A phenylalanine in one of the target's helices, with two leucines farther along, gave this site a hydrophobic patch beside loops rich in polar groups. The target was a metal-binding protein, or possibly one domain of it, and the binder was an 87-residue helical minibinder. No experiment stood behind the structures or binding outcomes; both were predictions.

Target sequence: MNLPNCKKPCKDCPFRKDSLKGWLGENRMIEILNQHSFVCHKNKKLQCAGFMIIKGNESSFVSLAKTLNVETKLTGHELIFENKNDCINHHKNK

Starting binder: NNHPLGEIIMAKFLVEAAKKIIKKNKKAPGSKRVIVKEMEKLIKELEKLLEKIDKVDEDDEKEIEKLTNEIIKVKNQIVKLIRELKQ

Backbone model:
Amino acid sequence: MNLPNCKKPCKDCPFRKDSLKGWLGENRMIEILNQHSFVCHKNKKLQCAGFMIIKGNESSFVSLAKTLNVETKLTGHELIFENKNDCINHHKNK
Amino acid sequence: NNHPLGEIIMAKFLVEAAKKIIKKNKKAPGSKRVIVKEMEKLIKELEKLLEKIDKVDEDDEKEIEKLTNEIIKVKNQIVKLIRELKQ
Repeated sequence: MNLPNCKKPCKDCPFRKDSLKGWLGENRMIEILNQHSFVCHKNKKLQCAGFMIIKGNESSFVSLAKTLNVETKLTGHELIFENKNDCINHHKNK
Repeated sequence: NNHPLGEIIMAKFLVEAAKKIIKKNKKAPGSKRVIVKEMEKLIKELEKLLEKIDKVDEDDEKEIEKLTNEIIKVKNQIVKLIRELKQ
């Protein structure tokens, strides 16, 4: 049984350290990171890998996977901001 | 963004996973049998909610929000029962 999530952050993932600085803005990124889940914009049938990595146990998909004892098979953790504040600051227009 | 795709995806996956857990626990003793029976009821309820949200007018934001909240509630109840089965 395969959990419906992307395994690796996509190239244009907003949670990547190399995403466009100032892209979404501070308020929009705060809003996104307060959500419980976030689907991939390229494949709306799959949960975003970058979101699952940055949110960890706060992601509903990660929590569900643990409850069901199903592996997420996530890779690319090094591509993603280590904490939410760094990601938010990156999207801030300063 | 406002569309509840993530919640629908999780709920559909949970229905399939929970059905497998029920099948695995058919011969469970006493108290676990009560849990399995309650899970069966909640799965049927969740399936009905998923059917309703598939048919709802995409412009009817209030009905979509209502159904989404009900789906989340039933999903969380099922998850709680799965955790109880594992204890």

At the start, the binder's first helix laid Leu5, Ile9, Met10, Phe13, Ala17 and Lys20 across the site, while its third helix met target Thr67 and Leu68. All mutations were made in the binder, each time on the best design so far, called the baseline.

With Gly6Met and Lys20Val in place, predicted binding in trial 1 was weaker than for the baseline. In the first helix, methionine pressed against target Ser37, Val39, Leu46, Gln47 and Phe61, where glycine had made little contact, but binder Ile9 lost target Phe61. Valine also gave up lysine's contact with target Met1, so either mutation could have been responsible.

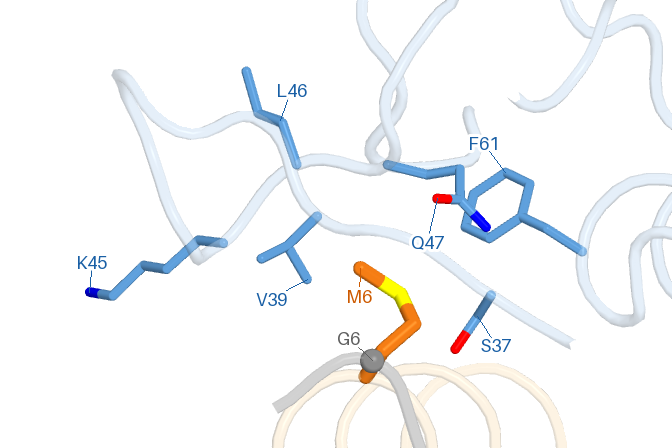
Gly6Met near target Ser37, Val39 and Phe61, with the old side chain gray, the new one orange and target residues blue. Here and below, any dashes link polar atoms that lie close in one sampled model; the description keeps to bonds found in a majority of the models.

The thing to know about Ile82Ser, trial 2, was that it weakened the modelled interaction. Isoleucine in the third helix had rested on target Leu68, and the small, polar serine kept no lasting contact, suggesting that this hydrophobic pairing mattered.

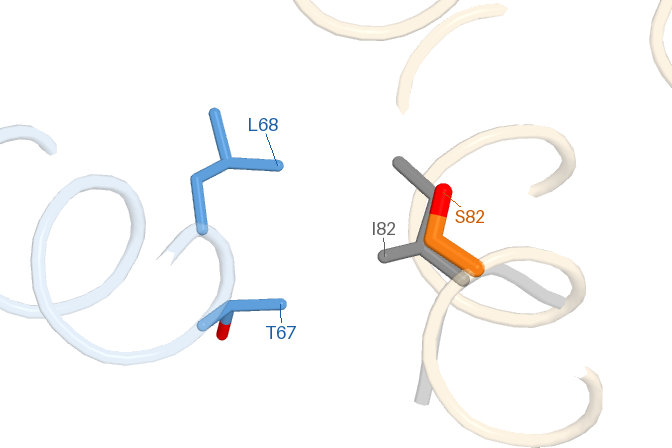
Ile82Ser beside target Thr67 and Leu68.

The Glu7Gln, Met10Thr and Lys75Arg variant of trial 3 looked like a far better binder in the prediction. In the first helix, glutamate had only grazed the target, whereas glutamine hydrogen-bonded to target Ser37 and Ser60. Threonine kept methionine's packing on target Ser60, Phe61 and Leu64 and added a hydrogen bond to target Gln47. From the third helix, arginine also bonded to target Ser60, while binder Asn2 gained a bond to the backbone of target Val39. This polar network probably explained the gain, though no single mutation could be credited. All three entered the baseline.

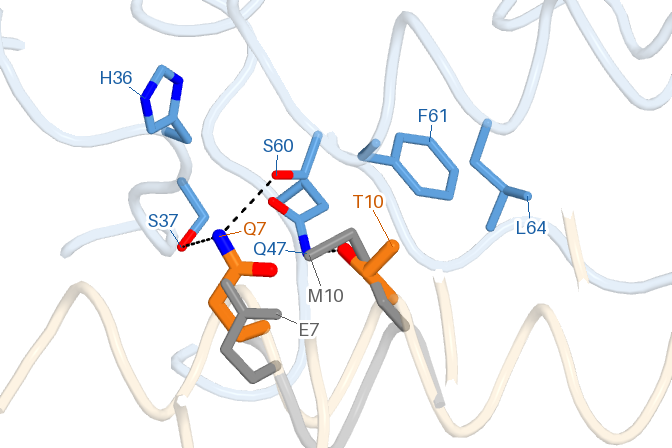
Met10Thr and Glu7Gln among target Ser37, Gln47, Ser60 and Phe61.

In trial 4, Thr10Ile seemed to hurt predicted binding. Isoleucine, branched like threonine but lacking its hydroxyl, touched target Gln47 without a hydrogen bond and lost target Leu64. A small polar side chain apparently suited this spot better.

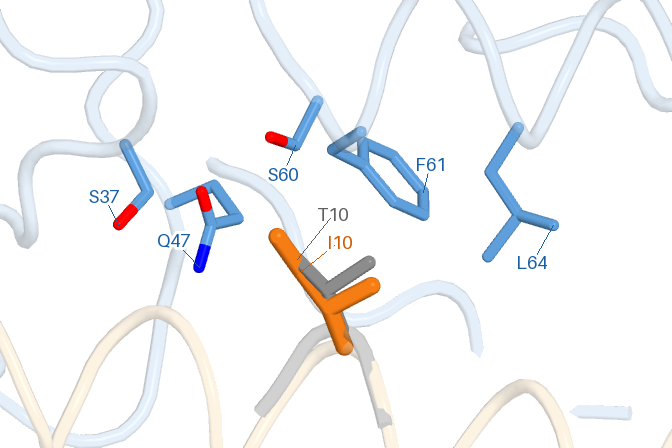
Thr10Ile near target Gln47, Ser60 and Phe61.

Carrying Leu14Arg, the binder of trial 5 was expected to bind far worse. Leucine in the first helix had lain against target Leu64, a plausibly poor partner for a long, charged side chain. The variant could not be placed reliably, so its contacts were unknown.

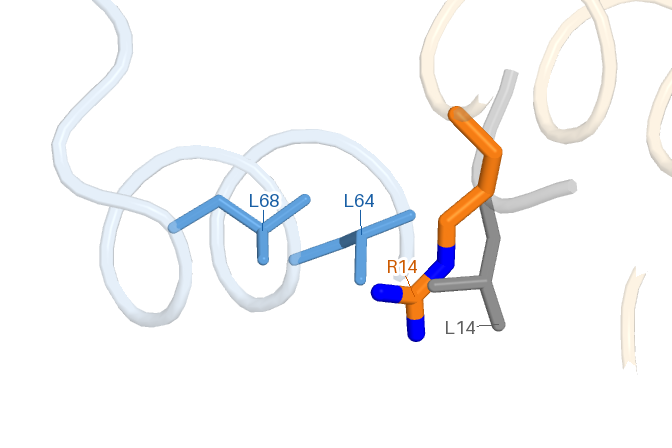
Leu14Arg with target Leu64 and Leu68.

After Asn2Thr, Leu14Ala and Arg75Asn in trial 6, computed binding moved sharply downward. Position 2, in the binder's opening loop, let go of target Phe38 and Val39, alanine scarcely reached target Leu64, and position 75 lost its hydrogen bond to target Ser60. New contacts elsewhere evidently did not compensate, and the three effects could not be separated.

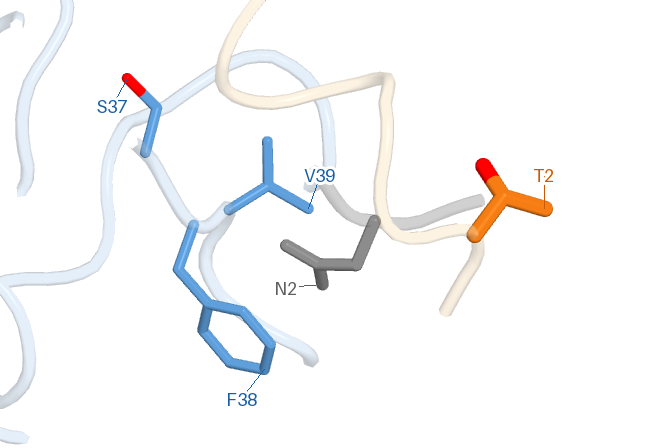
Asn2Thr beside target Ser37, Phe38 and Val39.

With Ile9Glu and Ile21Tyr in trial 7, predicted binding was much weaker. In the first helix, tyrosine gained a hydrogen bond to the backbone of target Leu68, but glutamate lost isoleucine's packing on target Leu46 and Gln47. Binder Asn2 also came away from target Phe38 and Val39. Placing a charge in a packed position was a likely, though unisolated, cause.

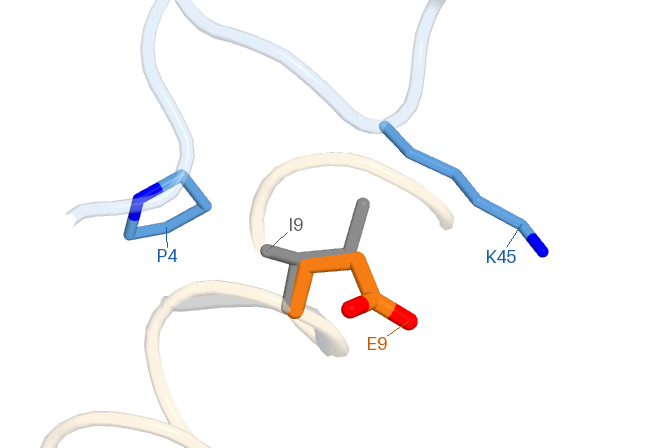
Ile9Glu near target Pro4 and Lys45, with the old binder superimposed on the new pose.

The point about Asn69Lys, trial 8, was that it left the modelled interaction essentially alone. Neither side chain at this third-helix position held on to the target, and the mutation was not kept.

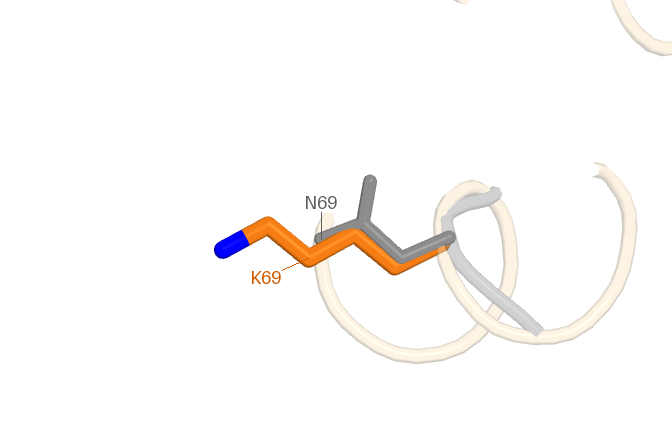
Asn69Lys, with no target residue near enough to draw.

The Asn2Trp and Ile9Leu variant of trial 9 looked like a worse binder when modelled. Tryptophan kept target Phe38 but lost target Val39, including the backbone hydrogen bond. Leucine kept target Lys45 and Leu46 but lost Pro4 and Gln47, hinting that shape mattered as well as hydrophobicity.

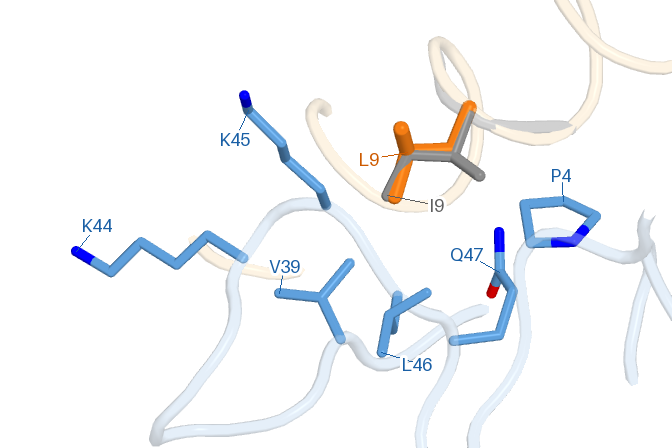
Ile9Leu among target Pro4, Lys45, Leu46 and Gln47.

In trial 10, Asn2Trp and Gln7Tyr appeared to hurt predicted binding severely. Two amides that had hydrogen-bonded to target Val39, Ser37 and Ser60 gave way to bulky rings. These may have disrupted the polar network, but no dependable arrangement of the complex emerged to show it.

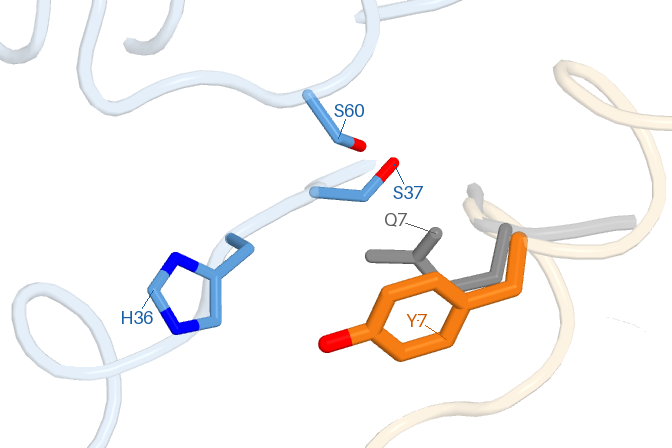
Gln7Tyr with target His36, Ser37 and Ser60.

Given Ile9Thr alone, the binder of trial 11 was expected to bind far worse. Threonine gained a hydrogen bond to the backbone of target Lys45 but lost target Leu46 and Gln47, and binder Asn2 again lost its hold. All three replacements at position 9 had shed packing, which suggested that isoleucine fitted particularly well.

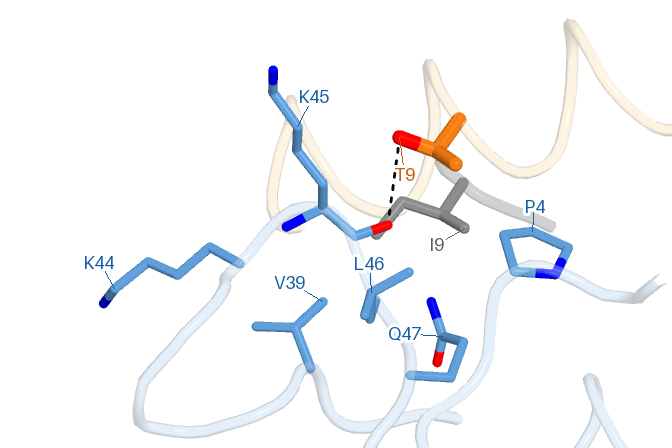
Ile9Thr among target Pro4, Lys45, Leu46 and Gln47.

After Ile53Val and Arg83Lys in trial 12, computed binding moved upward. Position 53, in the second helix, had no steady contact before or after. In the third helix, lysine packed against target Thr67 where arginine had hydrogen-bonded. That exchange did not readily explain the gain. Both mutations joined the baseline.

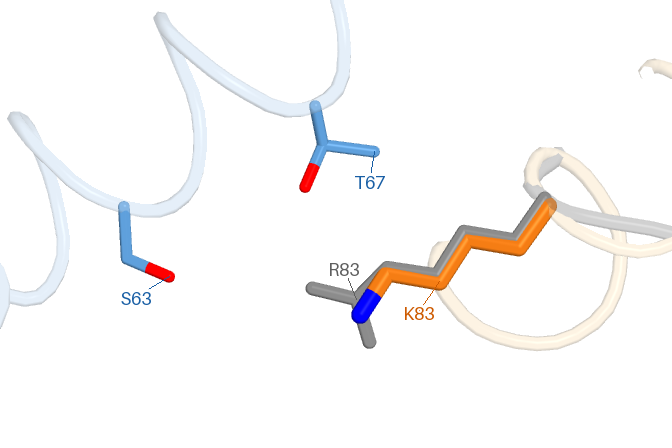
Arg83Lys beside target Ser63 and Thr67.

With His3Asn in place, predicted binding in trial 13 was stronger. At the start of the first helix, asparagine kept the contact with target Gln35 and hydrogen-bonded to the backbone of target Ser37, a residue histidine had bonded through its own backbone. The backbone of binder Gly6 also gained a bond to that serine, so the smaller residue may have let the helix settle against the loop. The mutation was carried forward.

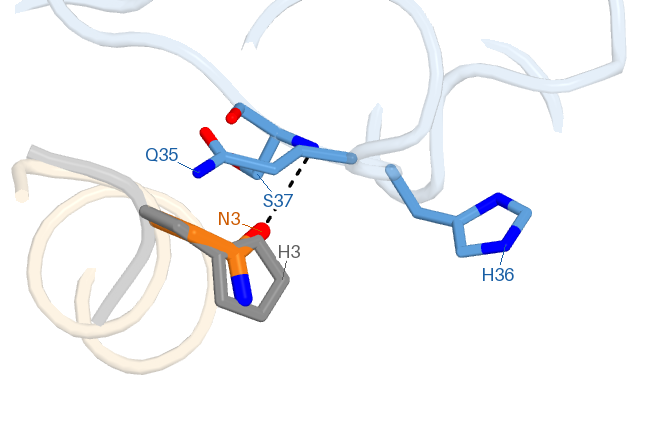
His3Asn beside target Gln35, His36 and Ser37.

The thing to note about Glu16Met, trial 14, was that it greatly weakened the modelled interaction. Glutamate in the first helix had only brushed target Met1, and methionine made no lasting contact. Binder Asn2 lost target Val39, but the local contacts did not explain so large a drop.

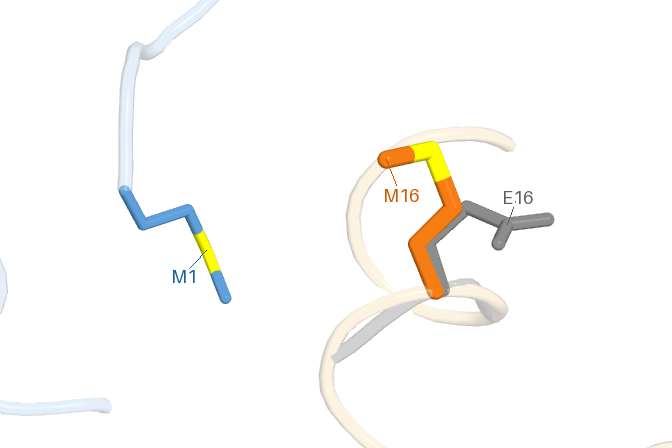
Glu16Met near target Met1.

The Ala17Met, Glu40Lys and Ile43Leu variant of trial 15 looked neither better nor worse in the prediction. Methionine met target Met1 and Leu68 just as alanine had, and the two second-helix positions stayed out of the interface. The baseline stood.

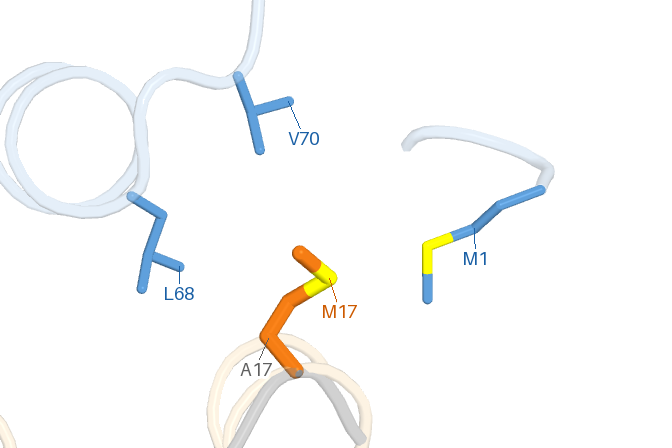
Ala17Met with target Met1, Leu68 and Val70.

In trial 16, Leu5Ile and Ser31Arg seemed to hurt computed binding badly. Isoleucine kept target Val39 but lost target Lys44, and binder Asn2 lost its hydrogen bond to target Val39. Position 31, in the second helix, had no steady contact either way, making the altered branching at position 5 the likelier, but unproven, cause.

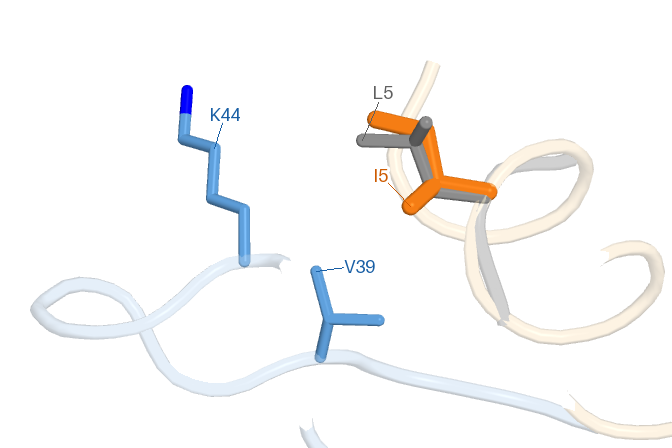
Leu5Ile beside target Val39 and Lys44.

Carrying Ala17Met and Lys86Gln, the binder of trial 17 was expected to bind about the same. Methionine again matched alanine's contacts, and glutamine in the third helix preserved lysine's hydrogen bond to the backbone of target Thr67, presumably because both could act as donors. Neither mutation was kept.

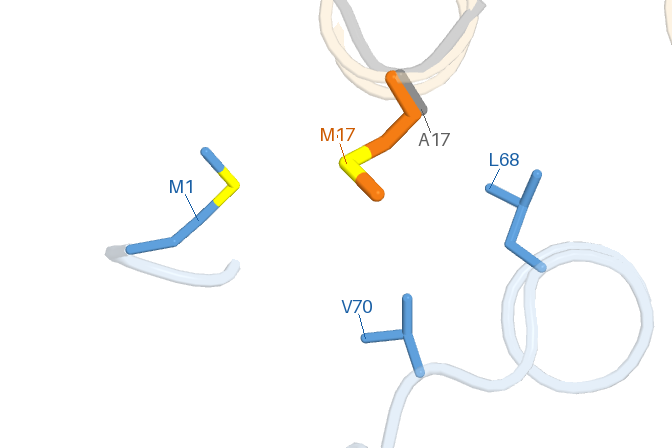
Ala17Met near target Met1, Leu68 and Val70.

After Phe13Tyr in trial 18, modelled binding moved downward. Both rings sat among target Met1, Leu3, Pro4, Phe61 and Leu68, but binder Asn2 lost target Phe38 and Val39. The added hydroxyl may have suited this hydrophobic pocket poorly and nudged the first helix.

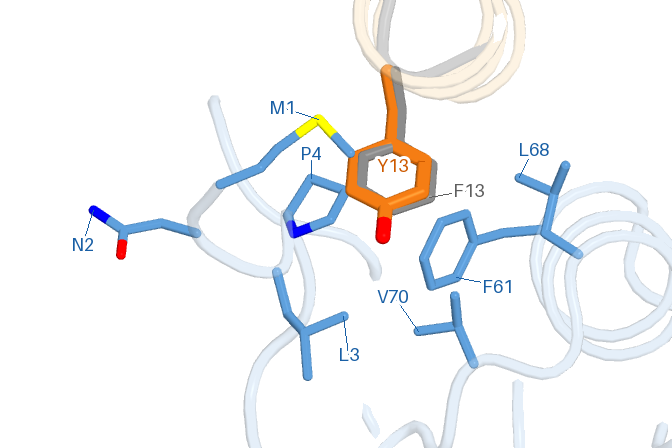
Phe13Tyr among target Met1, Leu3, Pro4, Phe61 and Leu68.

The best design overall came from trial 13. It carried His3Asn, Glu7Gln, Met10Thr, Ile53Val, Lys75Arg and Arg83Lys, had a confidently modelled interface, and was predicted to bind far better than the start.

Final binder: NNNPLGQIITAKFLVEAAKKIIKKNKKAPGSKRVIVKEMEKLIKELEKLLEKVDKVDEDDEKEIEKLTNEIIKVRNQIVKLIKELKQ

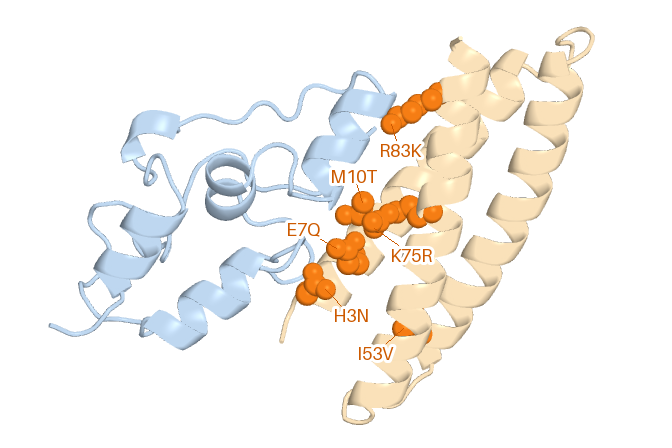
The whole final complex, with the target pale blue, the binder pale orange and side chains that differ from the start as orange spheres.

The predictions favored a first helix with a polar beginning and closely fitted hydrophobic side chains along its length. Compact hydrogen-bonding residues suited the polar part of the site: binder Asn2, just ahead of the helix, paired with target Val39, Asn3 with target Ser37, Gln7 with target Ser60, and Thr10 with target Gln47. Binder Gly6 contributed through its backbone.

For packing, the predictions favored binder Leu5 against target Val39 and Lys44, Ile9 against target Pro4 and Lys45, Phe13 in the pocket by target Phe61, Leu14 on target Leu64, and Ile82 on target Leu68. Binder Lys83 and a hydrogen-bond donor at position 86 held target Thr67, while position 17 accepted alanine or methionine.

The changes to avoid, by the same predictions, were added polarity or charge at binder positions 9, 13, 14 and 82, isoleucine at 10, and methionine in place of Glu16. Many weaker variants also loosened binder Asn2 from target Val39, even when mutated far from it, so that contact was worth checking after any mutation.